# Side-chain replacements in a minibinder against an Escherichia coli Ig-like domain-containing protein

The target is an Ig-like domain-containing protein from Escherichia coli.

Target sequence: ADVSTAKIADLVVIKDGSKADGSTANTLQVKVTDAFGNALAGQTVSVMAGNGATTAPTVTTQPDGTVEISVTSQTAGASTVTASINNSSLSQNVTFVADVSTAKIADLVVIKDGS

Starting minibinder: SREFAFFLAGNWYYLEIDDNNDFTLWFLGSSWNKKVRTSDAVRKYIKGGPFDVDYDVESDDDYYFSFEDNGVTFFPHLYFDDGEWRLDLIDAYQ

The predicted pose of the binder on its target:
């Protein structure tokens, strides 16, 4: 593994739709690899979140090259989360919700129906 | 047994109801791909759980349940009506 070529290989939203109460987190997972796709442990990833959301300014990758980003906010709406290392970055939106009583079931998929 | 995936408040969840009407509810996350349609395939996407689920069985095709996630308690109603399964959210609160 070659840390000098470290890059953000993936940024995925894991939990979304958390209340804008400043304490309930949305979460993402970032993966860092070298130029050849080898996972890189112990890498410091810079994190920014928009729209007034709060996150740790850095996170450090685990042995499998991944690490969780937790984001909270008191401002409802979308926040753009950017993870960066070297000259590499990826962004994803997470959404904070003001009023939980407006939640709805938006889709239902039947995986298995009887025996 | 029956198995469902549903999208609620930004996240996908995976519900299993076994032949004894026991519920197991799993977290699939916000980015789960609903083209994944088999039990074995869906289980590879489980990101969390199982949730602590309270449920009430009205009949073999009519269930009420509740669980807590994202600081919210949700009360879905799962039922078979007019040839299809339906899932309504009765209530949501903190």

All structures and binding outcomes described here are computed predictions rather than measurements.

## Round 1: Ser1Arg and Ala92Val

Together, the binder replacements Ser1Arg and Ala92Val are predicted to strengthen binding. Arg1 loses the serine's hydrogen bond to target Lys112 but keeps its backbone pairing with target Gly114. On the binder's last strand, Ala92 only grazes the target, whereas the larger Val92 packs against target Ser101. This added packing may explain the gain, although neither change is tested alone. The variant becomes the baseline, the best design so far and the parent of the next round.

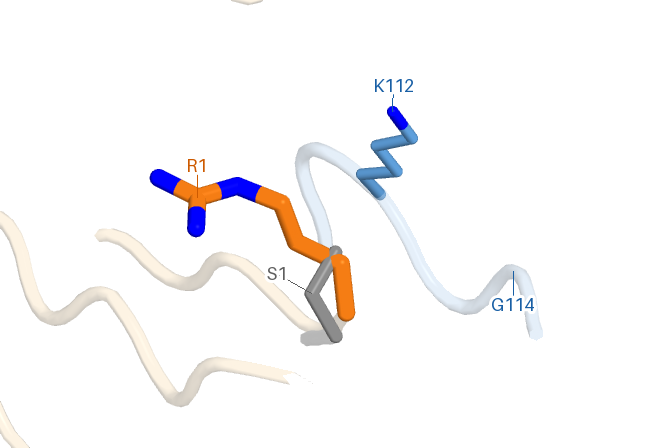
Ser1Arg beside target Lys112 and Gly114, with the old side chain in gray, the new one in orange and target residues in blue. The close-ups each come from a single predicted structure, whose polar contacts are dashed; a bond that most other predictions lack is treated as absent in the text.

## Round 2: Leu87Met and Leu89Lys

Predicted affinity falls with Leu87Met and Leu89Lys, so the baseline stays. Met87 packs on target Ile105 and Leu108, as leucine does. Lys89 keeps the contact with target Ala103 and adds hydrogen bonds to the target backbone at Ser101 and Ala103, while binder Gln94 loses its bond to target Lys19. The new bonds may not repay the cost of partly burying a charge.

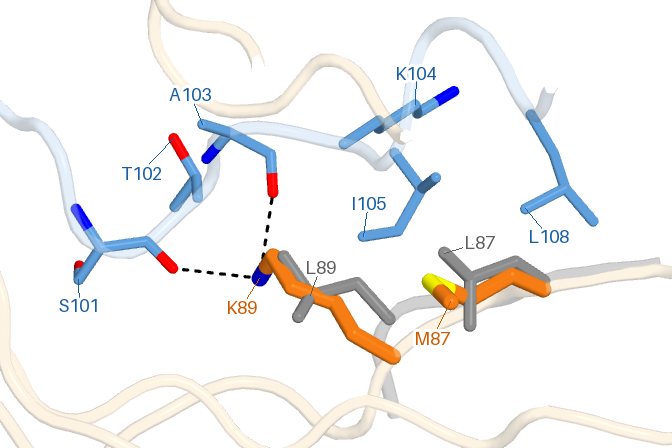
Leu87Met and Leu89Lys with target Ser101, Ala103, Ile105 and Leu108.

## Round 3: Leu89Trp and Gln94Tyr

Leu89Trp with Gln94Tyr is expected to reduce affinity greatly, and both are discarded. Position 89 moves from target Ala103 to Lys104 and Ala106, and the terminal Tyr94 loses glutamine's hydrogen bond to target Lys19. Binder Phe7 no longer pairs with target Ala106, whose backbone now bonds to binder Leu87. The bulky indole may be drawing this target segment away from the binder's first strand.

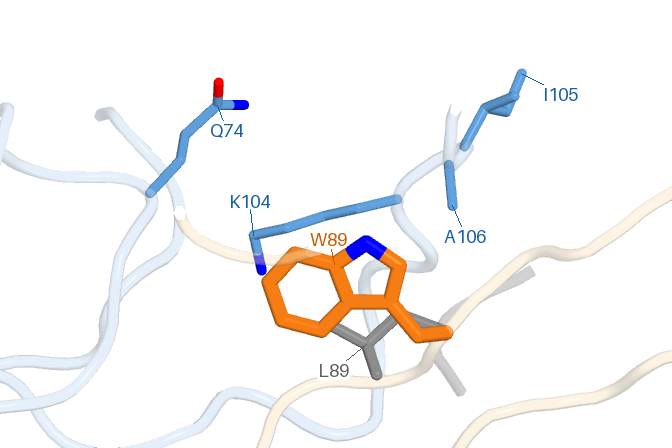
Leu89Trp near target Lys104, Ile105 and Ala106, with the old binder laid onto the new pose.

## Round 4: Arg1Thr and Ser31Phe

Arg1Thr and Ser31Phe bring a large predicted loss and are not kept. Thr1 restores a hydrogen bond to target Lys112. In a binder loop, however, Ser31 bonds to the backbone of target Val13, and phenylalanine, which has no hydroxyl, finds no lasting contact. That missing bond is the likelier cause.

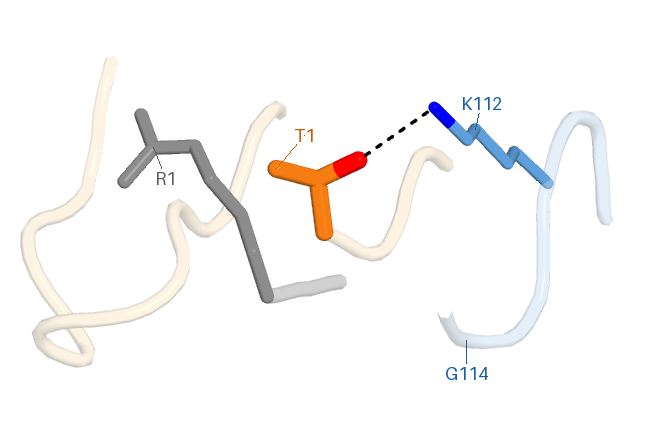
Arg1Thr with target Lys112 and Gly114.

## Round 5: Phe27Glu and Asn70Ala

With Phe27Glu and Asn70Ala, predicted affinity is far lower, and the baseline stands. Phe27, on the binder's third strand, packs on target Ile14 and Lys15, while the loop residue Asn70 touches target Lys15 and Thr24 and hydrogen-bonds to Ser18. Neither new side chain engages the target. Binder Asn11 and Ser30 also lose their bonds to the target backbone at Asp16 and Ile14, suggesting that the whole patch loosens.

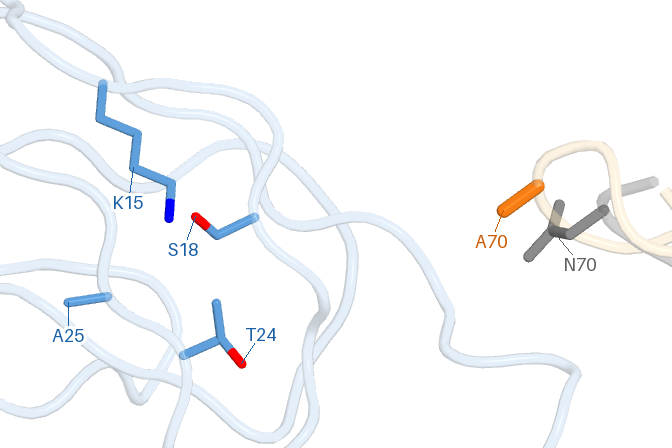
Asn70Ala with target Lys15, Ser18, Thr24 and Ala25.

## Round 6: Phe27Glu and Leu87Ile

Pairing Phe27Glu with Leu87Ile is predicted to weaken binding sharply, and the pair is dropped. Ile87 still meets target Ile105 and Leu108, although binder Phe6 loses its contact with the latter. Glu27 again makes no stable contact, and the same bonds from binder Asn11 and Ser30 disappear. The repetition suggests that target Lys15 is better served here by a ring along its aliphatic chain than by an opposite charge.

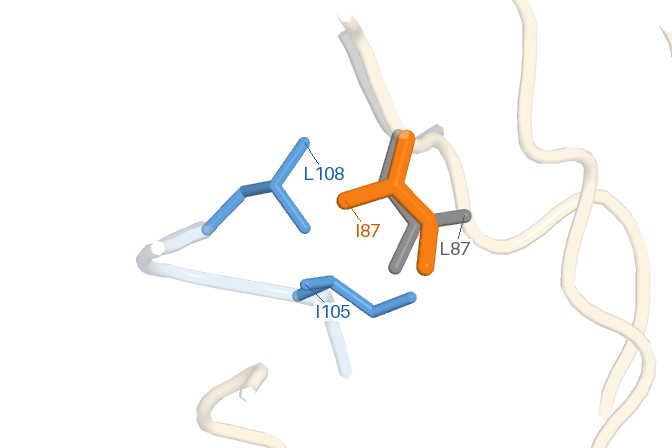
Leu87Ile with target Ile105 and Leu108.

## Round 7: Leu78Tyr and Leu87Phe

Predicted affinity drops steeply after Leu78Tyr and Leu87Phe, leaving the baseline in place. Tyr78 gives up leucine's marginal contact with target Leu108. Phe87 retains the packing on target Ile105 and Leu108, but binder Phe6 parts from Leu108, and binder Trp85 loses its packing on target Val110 and its hydrogen bond to Asp113. The added rings probably crowd a closely fitted hydrophobic layer.

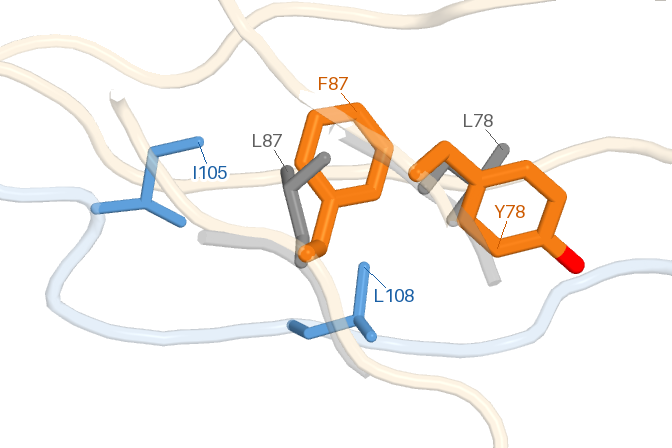
Leu78Tyr and Leu87Phe with target Ile105 and Leu108.

## Round 8: Gly29Pro and Thr38Asn

A large predicted loss follows Gly29Pro and Thr38Asn, and neither is retained. Position 38 only brushes target Ile111 with either side chain. Position 29 also makes little contact, but its binder neighbours Ser30 and Ser31 lose their hydrogen bonds to the target backbone at Ile14 and Val13. Proline restricts the main chain far more than glycine and may distort the loop that follows.

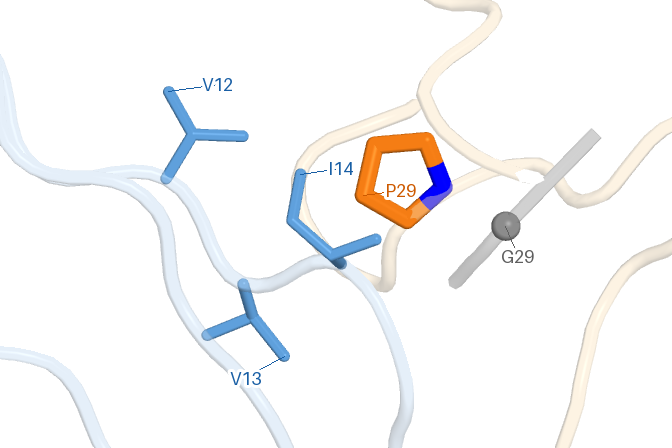
Gly29Pro with target Val12, Val13 and Ile14.

## Round 9: Trp85Arg and Leu89Phe

Trp85Arg and Leu89Phe are expected to reduce affinity severely and are rejected. The complex cannot be placed reliably, so the new contacts are unknown. In the baseline, Trp85 packs on target Val110 and Asp113 and hydrogen-bonds to the aspartate, while Leu89 rests on target Ala103. Arginine could offer a polar bond but would poorly replace the indole's broad nonpolar face.

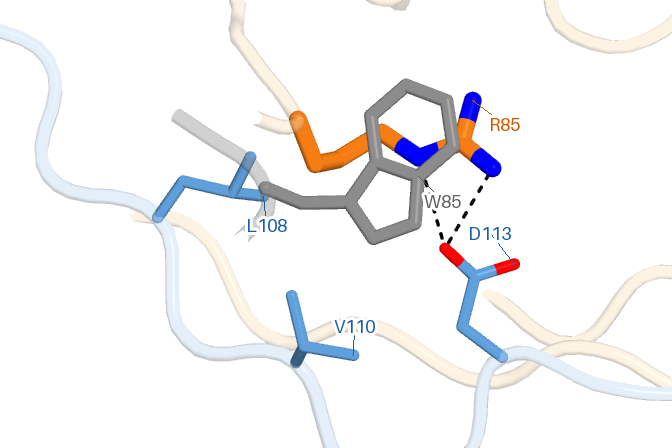
Trp85Arg with target Leu108, Val110 and Asp113.

## Round 10: Leu8Ala and Arg86Leu

Predicted affinity is much lower with Leu8Ala and Arg86Leu, so the baseline is unchanged. Position 86 remains at the fringe of target Leu108. On the first strand, Ala8 scarcely reaches target Ile105, against which leucine packs. Binder Phe6 also loses Ile105, and binder Phe7 its backbone bond to target Ala106. Shortening residue 8 plausibly removes support from this end of the strand pair.

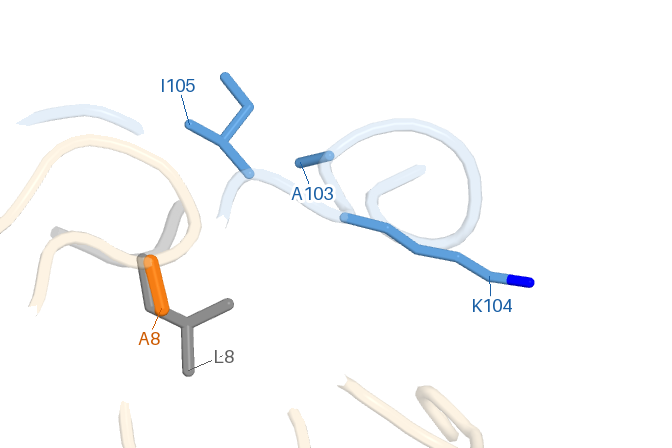
Leu8Ala with target Ala103, Lys104 and Ile105.

## Round 11: Phe27Leu and Leu87Phe

The combination of Phe27Leu and Leu87Phe is predicted to weaken binding greatly and is set aside. Leu27 keeps only a faint contact with target Lys15, so hydrophobicity alone seems not to replace the ring's reach. Phe87 packs on target Ile105 and Leu108, but binder Phe6 loses Leu108, as in round 7. Either replacement could account for the result.

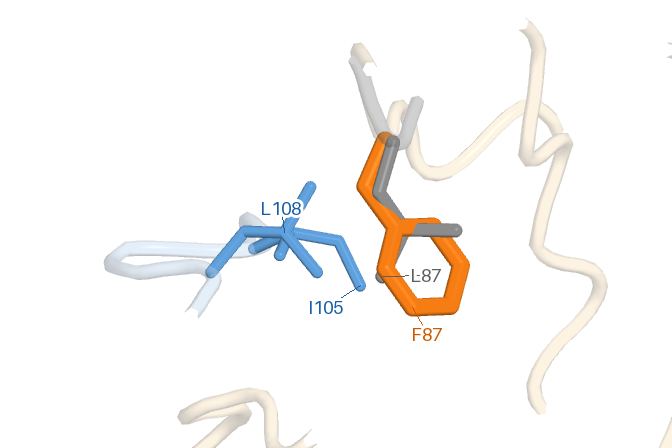
Leu87Phe with target Ile105 and Leu108.

## Round 12: Phe4Leu and Phe27Gln

Phe4Leu and Phe27Gln produce a large predicted loss and go no further. Phe4, on the first strand, spans target Leu108 and Val110, whereas leucine reaches only Leu108. Gln27 leaves target Ile14 and Lys15, and binder Asn11, Ser30 and Ser31 lose their bonds to the nearby target backbone. Removing these rings appears to weaken separate parts of the interface at once.

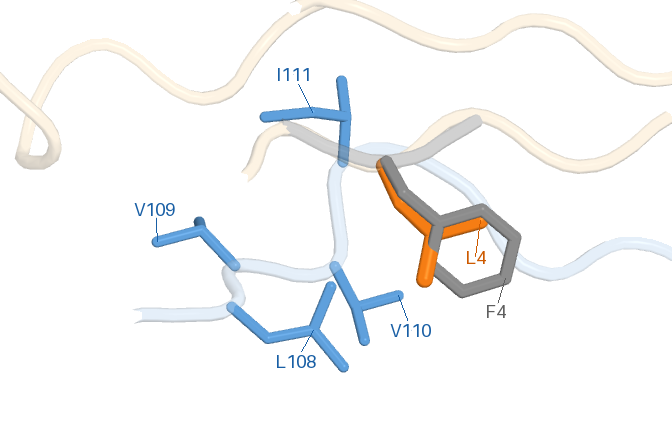
Phe4Leu along target Leu108 to Ile111, with the old binder laid onto the new pose.

## Round 13: Ser31Glu and Asp69Lys

Predicted affinity falls sharply with Ser31Glu and Asp69Lys, and the baseline holds. Glu31 cannot donate serine's side-chain hydrogen bond to target Val13. Asp69, on the fifth strand, forms a salt bridge with target Lys15, which lysine exchanges for a potential repulsion. Neither new residue holds the target, and binder Asn11, Phe27 and Ser30 lose contacts in the same region.

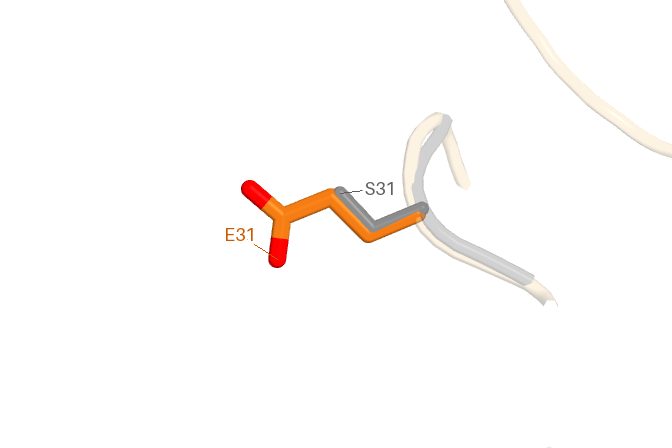
Ser31Glu, with the old binder laid onto the new pose and no target residue near enough to draw.

## Round 14: Ala9Asp and Gln94Asn

Ala9Asp together with Gln94Asn is expected to reduce affinity substantially, and neither is adopted. Asp9, in the loop after the first strand, gains packing on target Ala103 but no salt bridge. The shorter Asn94 loses the hydrogen bond to target Lys19. Binder Phe6 and Val92 also leave target Ile105 and Ser101, so an uncompensated charge, lost reach or both may be responsible.

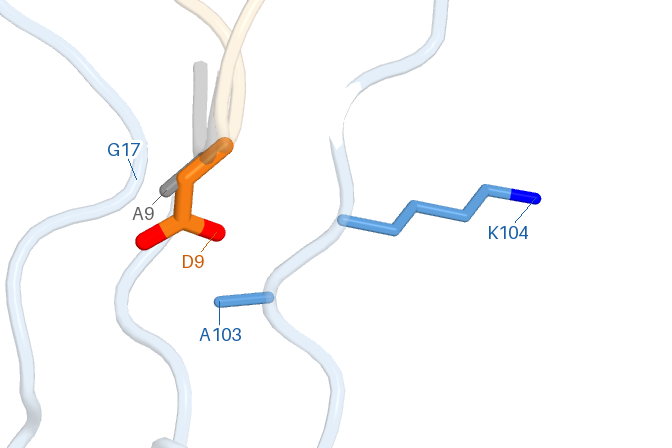
Ala9Asp with target Gly17, Ala103 and Lys104.

## Round 15: Glu3Arg and Ala5Trp

Glu3Arg and Ala5Trp are predicted to weaken binding severely and are discarded. No trustworthy arrangement of the complex emerges, which leaves the explanation tentative. In the baseline, Glu3 pairs with the target backbone at Ile111 and Lys112, and Ala5 with that at Val109. Arginine would put a positive charge beside target Lys112, and tryptophan may not fit where the strands lie so close.

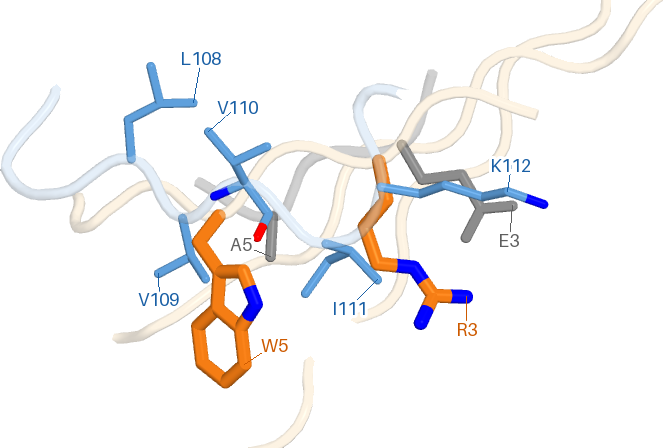
Glu3Arg and Ala5Trp along target Leu108 to Lys112, with the variant laid onto the earlier design's pose.

## Round 16: Arg1Asp and Leu8Phe

With Arg1Asp and Leu8Phe, predicted affinity is far lower, and the baseline remains. Asp1 adds a salt bridge to target Lys112, and Phe8 extends its packing from target Ile105 to Ala103 and Lys104. Meanwhile, binder Leu89 loses target Ala103 and binder Asn70 its bond to target Ser18. The ring may displace its neighbours, but the contacts do not clearly explain so large a loss.

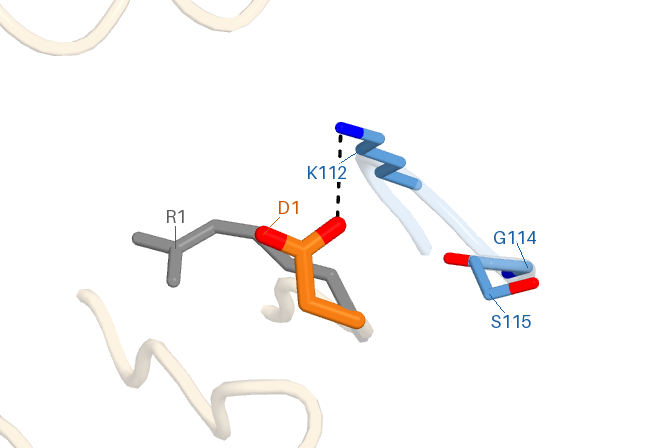
Arg1Asp with target Lys112, Gly114 and Ser115.

## Round 17: Phe7Met and Arg86Val

Phe7Met and Arg86Val give a predicted loss and are not carried forward. Met7 preserves the backbone bonds to target Ala106 and Asp107 and packs on both, while position 86 stays peripheral. Binder Phe6 loses its packing on target Ile105. The intact strand pairing may be why the penalty is smaller than in most earlier rounds.

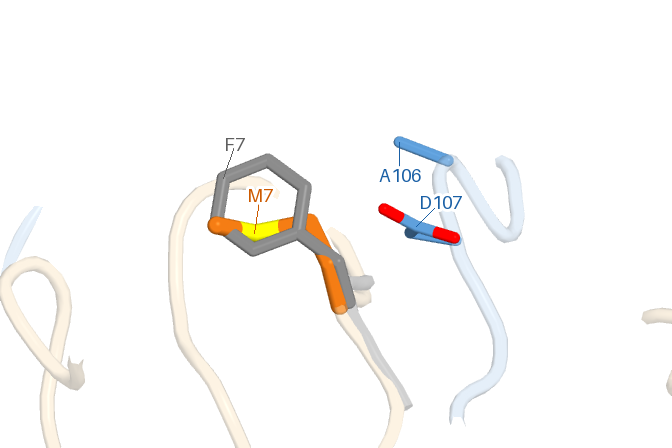
Phe7Met with target Ala106 and Asp107.

## Round 18: Arg1Glu and Lys47Leu

Predicted affinity rises with Arg1Glu and Lys47Leu, and this variant becomes the baseline. Glu1 keeps the backbone bond to target Gly114, adds packing and a salt bridge with Lys112, and bonds through its backbone to Ser115. In a binder loop, Leu47 packs on target Ile14, which lysine only skims. Both changes suit their partners chemically. However, Asp1 forms the same salt bridge in round 16, so that bridge alone does not ensure a gain.

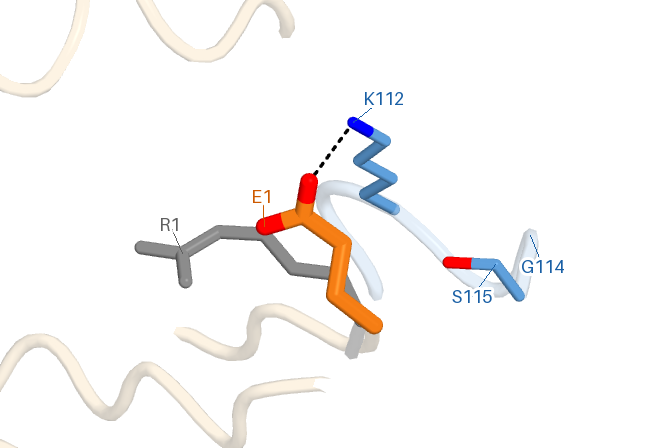
Arg1Glu with target Lys112, Gly114 and Ser115.

## Round 19: Ser31Asp and Asp69Arg

Ser31Asp and Asp69Arg are expected to reduce affinity greatly relative to the new baseline, which is retained. The hydrogen bond to target Val13 and the salt bridge to target Lys15 both vanish, and binder Asn11, Phe27 and Ser30 lose nearby contacts. As in round 13, removing the hydroxyl while reversing the charge seems to release this part of the target.

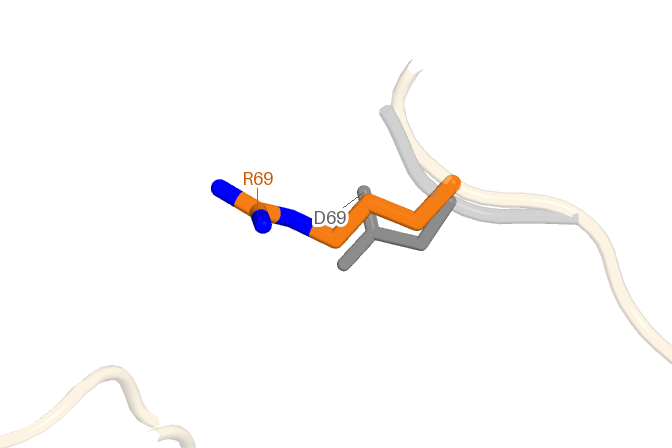
Asp69Arg, with the old binder laid onto the new pose and no target residue near enough to draw.

## The final design and what the target favors

The best design comes from round 18 and differs from the start by Ser1Glu, Lys47Leu and Ala92Val. Its predicted affinity is far higher than the starting design's, and its interface is modelled with confidence.

Final sequence: EREFAFFLAGNWYYLEIDDNNDFTLWFLGSSWNKKVRTSDAVRKYILGGPFDVDYDVESDDDYYFSFEDNGVTFFPHLYFDDGEWRLDLIDVYQ

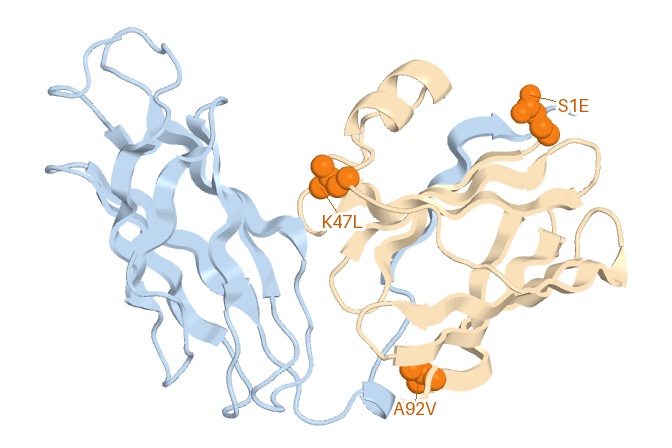
The final complex, with the target in pale blue, the binder in pale orange and side chains that differ from the start as orange spheres.

Because the replacements come in pairs, preferences at single positions remain inferences. The predictions favor a first binder strand that pairs with the target backbone between Lys104 and Gly114, with glutamate at positions 1 and 3 near target Lys112 and a small residue at position 5. Binder Phe4, Phe6, Leu8, Trp85, Leu87 and Leu89 cover target Ala103, Ile105, Leu108 and Val110. Fit appears to matter as much as hydrophobicity here, since variants with either larger or smaller side chains fare worse.

Around target Val13 to Lys19, the predictions favor an aromatic ring at binder position 27, glycine at 29, serine at 31, an acid at 69 for target Lys15, and amides at 70 and 94 that reach target Ser18 and Lys19. Modest nonpolar side chains at 47 and 92, where contact is initially marginal, accompany the predicted gains. The changes to avoid are extra bulk in the hydrophobic layer, proline before the Ser30 loop, positive charge facing target Lys15, and any replacement that disturbs the hydrogen bonds to the target's backbone.